Researcher: The target is bacterial 5-hydroxyisourate hydrolase: MSQTRIHQLKQILLACALAGATTFAAAAPNPLSVHVLDLQSGQPTAGVRVTLEQRAGEGWRALAAGVTNAQGRIAALYPEDKAMAAGDYRIVFETGEHYARLKQDTFFPRIPVEFKVGGSAQHYHVPLLLSPFGYSTYRGN

The starting nanobody, numbered sequentially along its chain, is: QVQLVETGGGLVQPGGSLRLSCTASGFTKKILLGTWYRQAPGKQRELVAVIIIATGRINYTDSVRGRFTISRDNTKNMVYLQMNSLKPEDTAVYYCNVDLGDSWGQGTQVTVSS

Predicted structure:
């Protein structure tokens, strides 16, 4: 086993790792992430509640929820340990309550972004560029 | 880790022009969002311009609209800021960012002296 000094530095990564071949594989990233930028301030937007929904008949079933962090991100919005099934999804950004907390008016009670998951794509990233009376979104990296 | 390098700043007279360039080394994907910010002494860094390369949409802060043009080179993963009709109020360190990353370069100083 490693020497005690190097052990202190490596404990975090390899503790367990040691594992034979499997301990050297990186975990797969979560299949879905989001990012919010506030175009008024030019800063990442923390504290935005976001819900992931999957189409269920004529309606939507909630699968997960998160809140954007200090960098305006949710890195792992899809439920952990589950493969993302093909289908129609919707991300709902609760931007109305965000602006209500800032005592600012907005045109949008919330911003739903519907998208398809199919094929061989392993990761989906959905940025939201946000203003009180307008927004942009697109499939990101 | 992405490393950002801004170039093209300098000292110019009011009414002059400069073209800033942003190189994103270590960035292996295509840039989908390019931004320029600036920070004057004693002030908070502010957004100047945004280009959403994926959609072609462009936005500018009001104080530079009509004078500045953000663009990119699709083949080189570079973002530019053409700055025309410069004013003393444009004096700042200019920073680029790509895809809303957490890394920042050293910036490039723009000084417009009257």
């Amino acid at each position: 086993m490693s020497q005690t000094r190097i052990h202190q530095l490596k404990q975090i990564l390899l503790a367990c790792a040691l594992a034979g071949a499997t301990t050297f594989a990186a975990a797969a990233p979560n299949p879905l992430s989001v990012h919010v930028l506030d175009l008024q301030s030019g800063q990442p937007t923390a504290g935005v509640r976001v819900t992931l929904e999957q189409r269920a008949g004529e309606g939507w079933r909630a699968l997960a929820a998160g809140v954007t962090n200090a960098q305006g991100r949710i890195a792992a919005l899809y439920p952990e340990d589950k493969a993302m099934a093909a289908g129609d999804y919707r991300i709902v950004f609760e931007t109305g309550e965000h602006y209500a907390r800032l005592k600012q008016d907005t045109f949008f009670p919330r911003i739903p972004v519907e998208f398809k998951v199919g094929g061989s794509a392993q990761h989906y990233h959905v940025p939201l560029l946000l203003s009180p009376f307008g927004y942009s979104t697109y499939r990101g990296n | 880790q992405v490393q950002l390098v801004e170039t093209g700043g300098g000292l110019v007279q009011p009414g002059g022009s400069l073209r800033l360039s942003c190189t994103a080394s270590g960035f292996t994907k295509k840039i989908l969002l390019g931004t320029w910010y600036r920070q004057a002494p004693g002030k908070q860094r502010e957004l100047v311009a945004v280009i959403i390369i994926a959609t072609g949409r462009i936005n500018y802060t009001d104080s530079v609209r009509g004078r500045f043009t953000i663009s990119r080179d699709n083949t080189k993963n570079m973002v530019y800021l053409q700055m025309n009709s410069l004013k003393p109020e444009d004096t700042a360190v200019y920073y680029c960012n790509v895809d809303l990353g957490d890394s920042w370069g050293q910036g490039t100083q723009v000084t417009v002296s009257s």

Modeller: All structures and binding outcomes here are computed predictions, not measurements.

Researcher: What does K30P, in the binder's CDR1, do?

Modeller: It comes out behind the starting design in the prediction, so the start remains the reference. K30 hydrogen-bonds through its backbone to the target's N141, and proline keeps that bond, so the contacts don't explain the loss. Proline's ring may restrict the loop unfavorably.

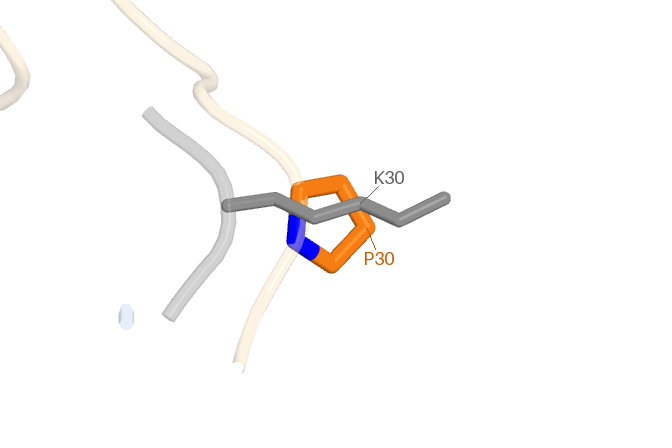
K30P in close-up, with the old side chain gray and the new one orange; target residues, blue in these views, are too distant to appear here. The close-ups each come from a single predicted structure, whose polar contacts are dashed; the text goes by what most predictions agree on, which may be fewer bonds.

Researcher: What about L100R, in CDR3?

Modeller: Predicted affinity decreases sharply. In the reference, L100 rests against the target's H35 and L37, and its backbone hydrogen-bonds to target R73. The arginine variant has no reliable placement on the target. A positive charge probably suits this partly hydrophobic strand surface poorly, especially near another arginine.

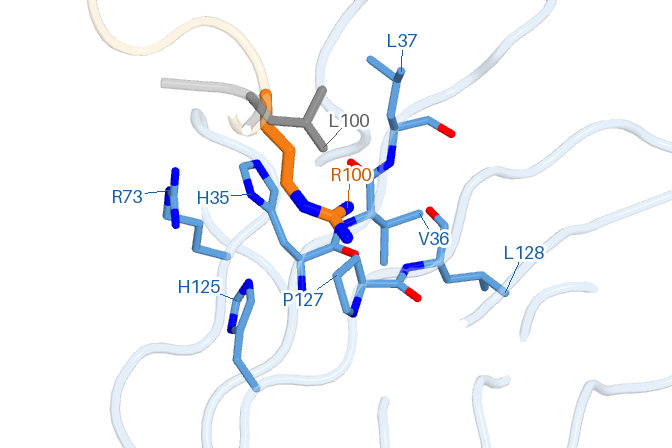
L100R, laid onto the reference's pose, with target residues including H35, L37 and R73.

Researcher: How does I52D, in CDR2, fare?

Modeller: It is expected to hurt badly. I52 lies against the target's L129 and Y138, whereas with aspartate the binding arrangement becomes uncertain. The likely cost is replacing hydrophobic contact with a charged group that prefers to stay in water.

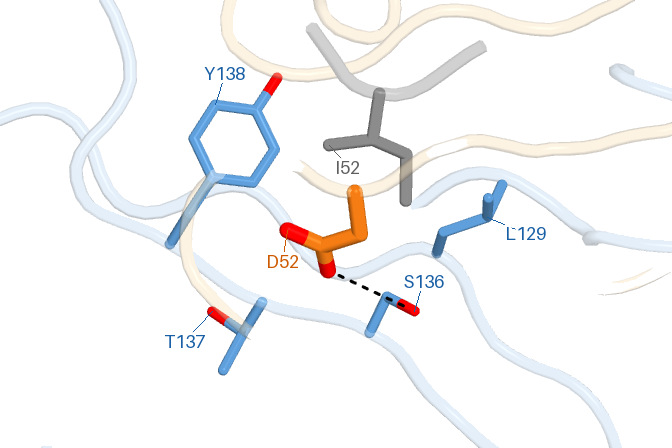
I52D with target residues L129, S136, T137 and Y138.

Researcher: And A54P together with R57K, both in CDR2?

Modeller: The predicted effect is positive, and this variant becomes the reference. A54 sat against the target's Y138, which proline only grazes. R57 hydrogen-bonded to target S136, while lysine just brushes Y135 and S136. These lighter contacts don't account for the gain. Proline might steady the loop, but neither edit can be credited separately.

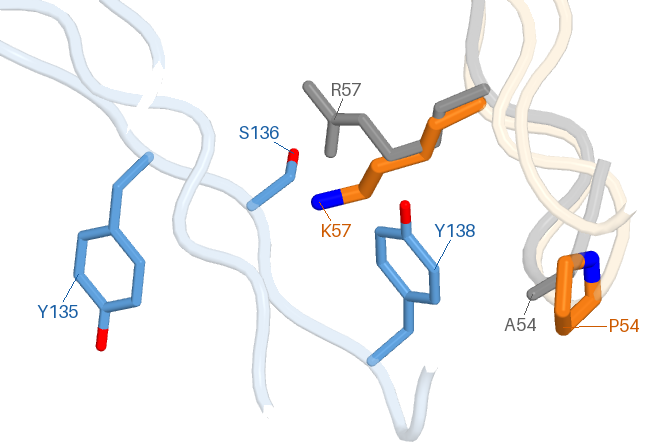
A54P and R57K with target residues Y135, S136 and Y138.

Researcher: What happens with V50E, also in CDR2?

Modeller: It falls far behind in the prediction. V50 makes only glancing contact with the target's L39 and L129, yet the glutamate variant has no dependable docking position. Even a lightly engaged position may be unable to hold a charge when it faces leucines.

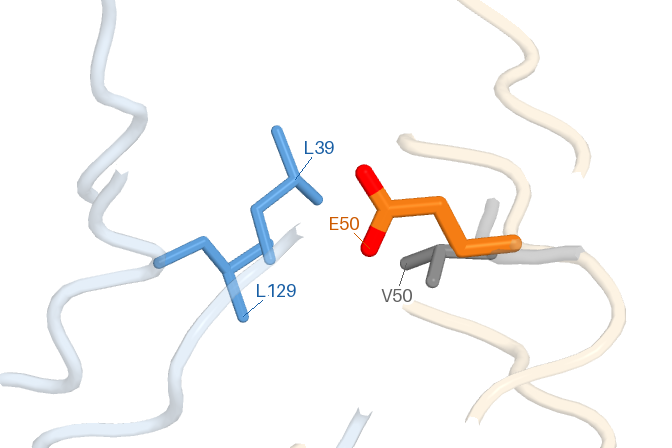
V50E with target residues L39 and L129.

Researcher: What does K29R do in CDR1?

Modeller: Predicted affinity drops steeply. K29 lies against N141, the target's last residue, and arginine hardly reaches it. The charge is unchanged, so the broader, flatter tip of arginine may fit less well, though that small contact change hardly explains so large a loss.

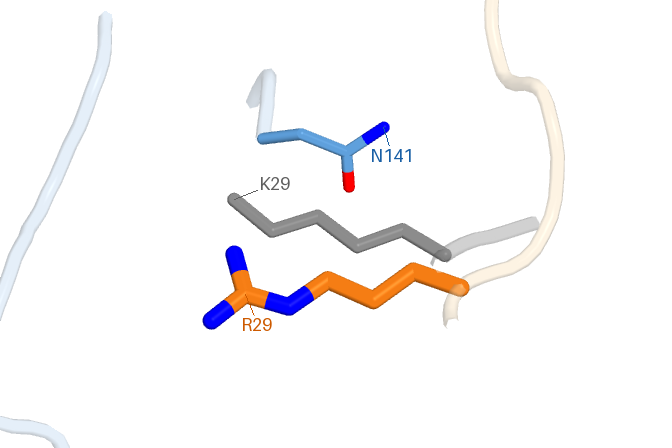
K29R with target residue N141.

Researcher: How about I52T, in CDR2?

Modeller: The predicted effect is strongly negative. Isoleucine's contact with the target's L129 and Y138 gives way to an uncertain binding arrangement, as with aspartate. Threonine is uncharged and branched like isoleucine, but smaller and polar. That suggests avoiding charge is not enough: the position needs sufficient hydrophobic bulk.

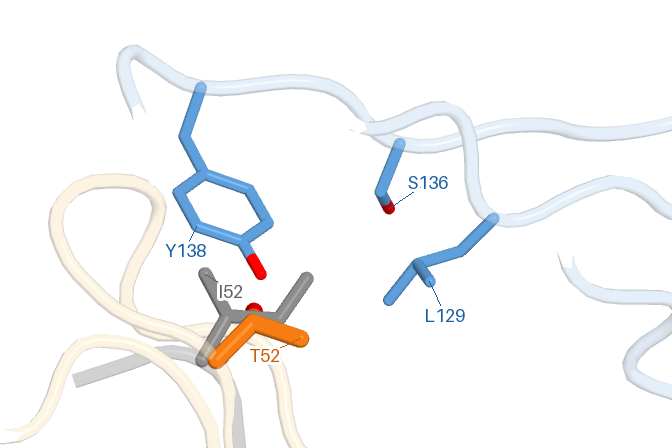
I52T, laid onto the reference's pose, with target residues L129, S136 and Y138.

Researcher: And L100M, in CDR3?

Modeller: Predicted affinity increases, and the edit joins the reference. Methionine keeps leucine's contacts with the target's H35 and L37 and the backbone hydrogen bond to R73, and it also reaches L129. Its longer, flexible side chain plausibly covers more of the hydrophobic surface. Arginine is long too, so reach seems useful here only when the side chain is nonpolar.

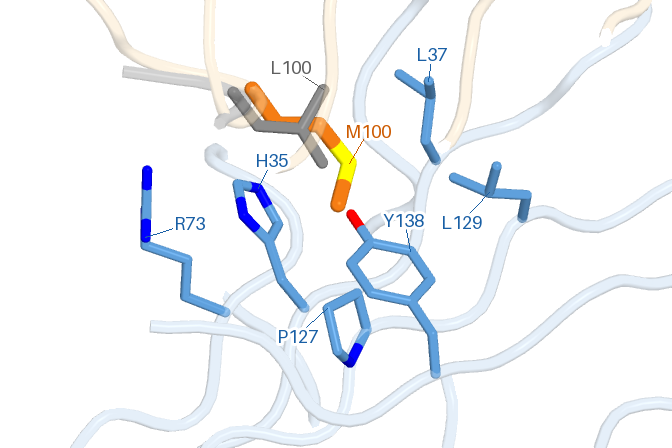
L100M with target residues including H35, L37, R73 and L129.

Researcher: What comes of T55I, in CDR2?

Modeller: It comes out ahead in the prediction and is carried into the reference. Threonine only skimmed the target's Y138, while isoleucine lightly touches S136, T137 and Y138. Elsewhere, the binder's L32 and P54 settle against Y138, and its D102 gains a salt bridge with target R73. The benefit may therefore come from better seating of the whole binder more than from the isoleucine's own contacts.

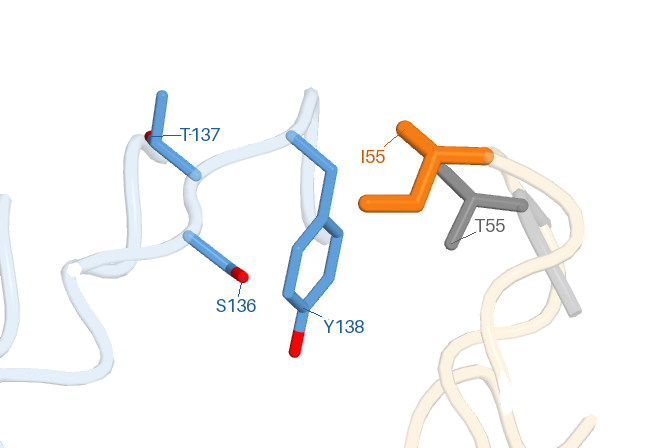
T55I with target residues S136, T137 and Y138.

Researcher: What about L32T in CDR1 combined with P54Y in CDR2?

Modeller: The pair is expected to hurt substantially. L32 lay along the target's Y138, G140 and N141, and threonine retains only G140. P54 leaned on Y138, whereas tyrosine finds no lasting contact with the target. The binder's L33 picks up contact with Y138, apparently without compensating. Both edited positions lose their hold on that ring, so the blame can't be assigned to either alone.

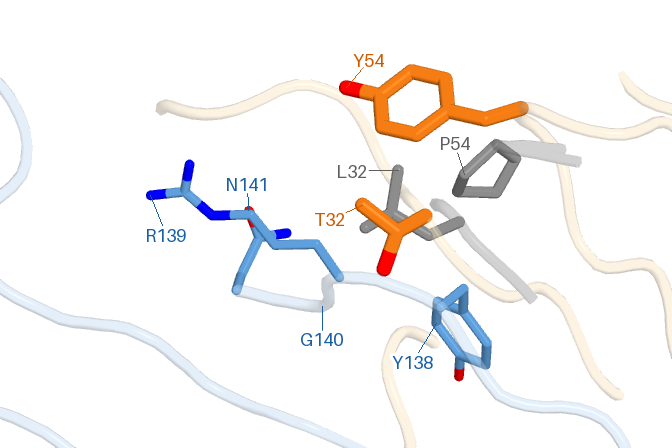
L32T and P54Y with target residues Y138, R139, G140 and N141.

Researcher: How does I55M, in CDR2, compare?

Modeller: Its predicted effect is negative. Isoleucine brushes the target's S136, T137 and Y138, but methionine grazes only T137. Since isoleucine also outperforms threonine in the prediction, a side chain that is both branched and hydrophobic may suit this spot best.

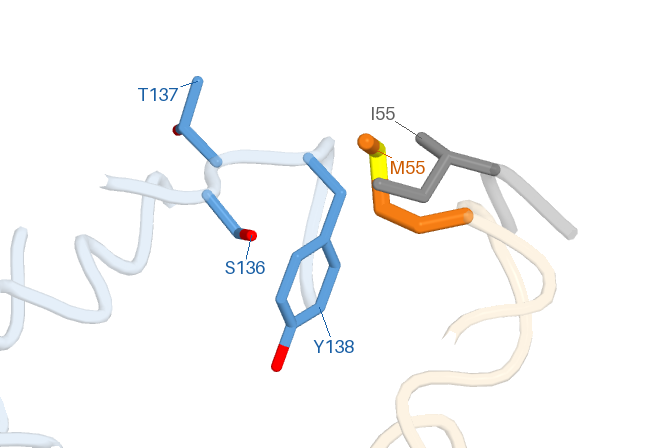
I55M with target residues S136, T137 and Y138.

Researcher: And L32F in CDR1 with D102N in CDR3?

Modeller: Together they land far behind the reference in the prediction. Phenylalanine keeps leucine's contacts with the target's G140 and N141 but loses Y138. D102 sat against target Q71 and formed a salt bridge with R73; neutral asparagine cannot make that bridge and only skims P44 and Q71. Either loss could matter, and this variant doesn't separate them.

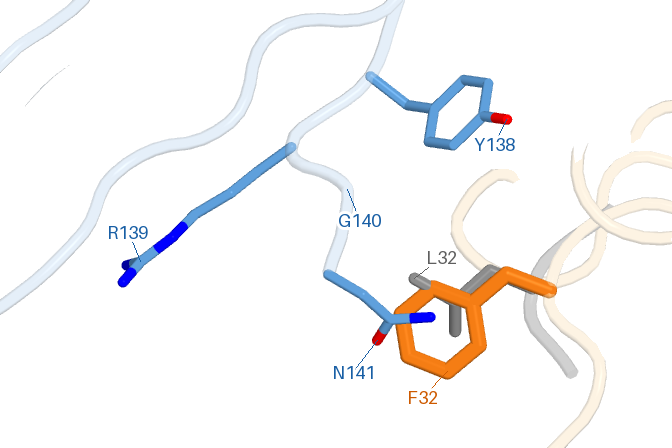
L32F with target residues Y138, R139, G140 and N141.

Researcher: What does L32P do on its own?

Modeller: Predicted affinity decreases greatly. Where leucine lay against the target's Y138, G140 and N141, proline has just faint contact with Y138 and N141. The hydrogen bonds to N141 from the binder's K30 backbone and D99 also disappear. Leucine probably helps hold the target's tail where its neighbors can bond to it, and proline may reshape CDR1 as well.

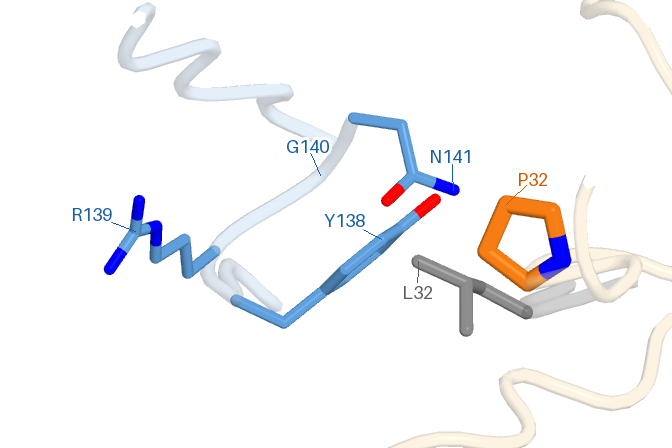
L32P with target residues Y138, R139, G140 and N141.

Researcher: What is the outcome of I52Y, in CDR2?

Modeller: It is expected to hurt heavily. Tyrosine keeps isoleucine's contact with the target's Y138 but loses L129. The binder's P54 also comes off Y138, and its Y37 loses a hydrogen bond to the backbone of target G42. Its K57, which hydrogen-bonds to target S136 in the current reference, loses that bond too. The ring may be too bulky, shifting the binder. Taken with aspartate and threonine, this points to a need for a medium-sized, nonpolar side chain.

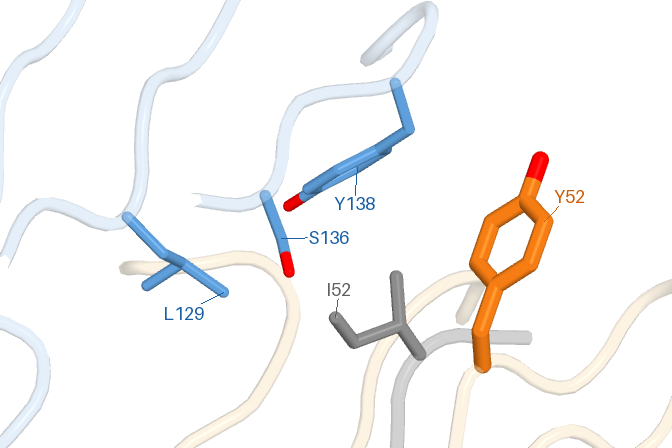
I52Y with target residues L129, S136 and Y138.

Researcher: And L33W, in CDR1?

Modeller: The predicted effect is large and negative. Leucine contacts the target's L129, and tryptophan extends this to P127 and Y138, but the binder's I52 loses its contact with Y138. The large ring may crowd out a better-fitting neighbor, so touching more of the target need not raise predicted affinity.

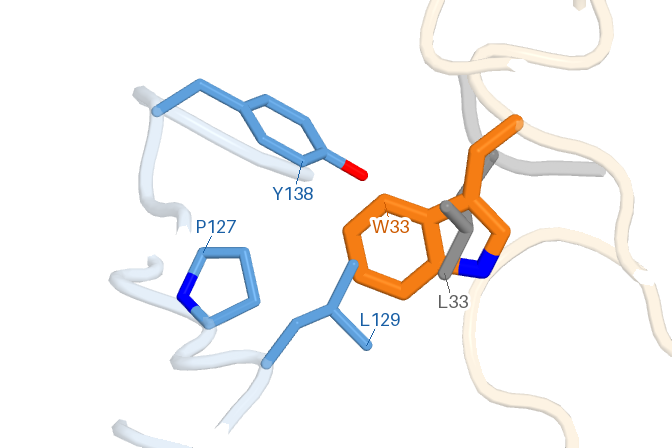
L33W with target residues P127, L129 and Y138.

Researcher: Which design is best overall?

Modeller: The one carrying A54P, T55I, R57K and L100M. It comes out far ahead of the start in the prediction, with a confidently modelled interface.

Its sequence is: QVQLVETGGGLVQPGGSLRLSCTASGFTKKILLGTWYRQAPGKQRELVAVIIIPIGKINYTDSVRGRFTISRDNTKNMVYLQMNSLKPEDTAVYYCNVDMGDSWGQGTQVTVSS

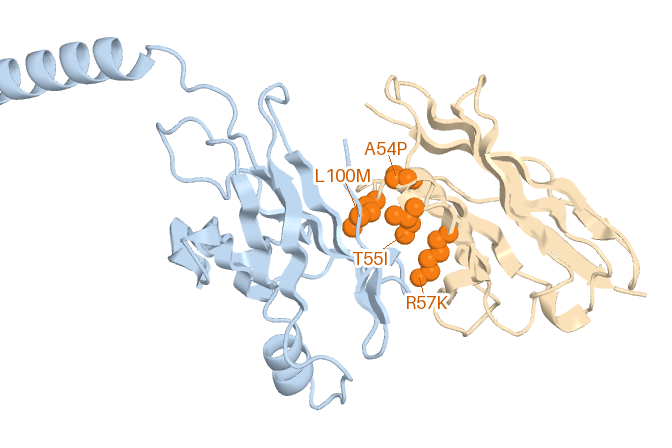
The whole final complex, with the target pale blue, the binder pale orange and side chains that differ from the start as orange spheres.

Researcher: What does this target want from a binder?

Modeller: The predictions favor well-fitted hydrophobic side chains around the target's L129 and Y138. The binder's I52 contacts both, L33 meets L129, and L32 and P54 meet Y138, with branched I55 alongside. At binder position 100, flexible, nonpolar methionine is favored, spanning the target's H35, V36, L37, P127 and L129.

Polar contacts accompany this core. The binder's K29, K30 backbone and D99 engage the target's terminal N141, while K57 bonds to target S136 and D102 pairs with target R73, though the worth of those last bonds isn't isolated. The binder's framework residues Y37, L47 and W104 meet the target's L39 to G42 stretch, but no variant tests them.

The predictions disfavor acidic residues at binder positions 50 and 52, threonine at 52, arginine at 29 or 100, proline at 30 or 32, methionine in place of I55, and large aromatic rings at 33 or 52. Overall, they favor nonpolar side chains that fill the available space without displacing their neighbors.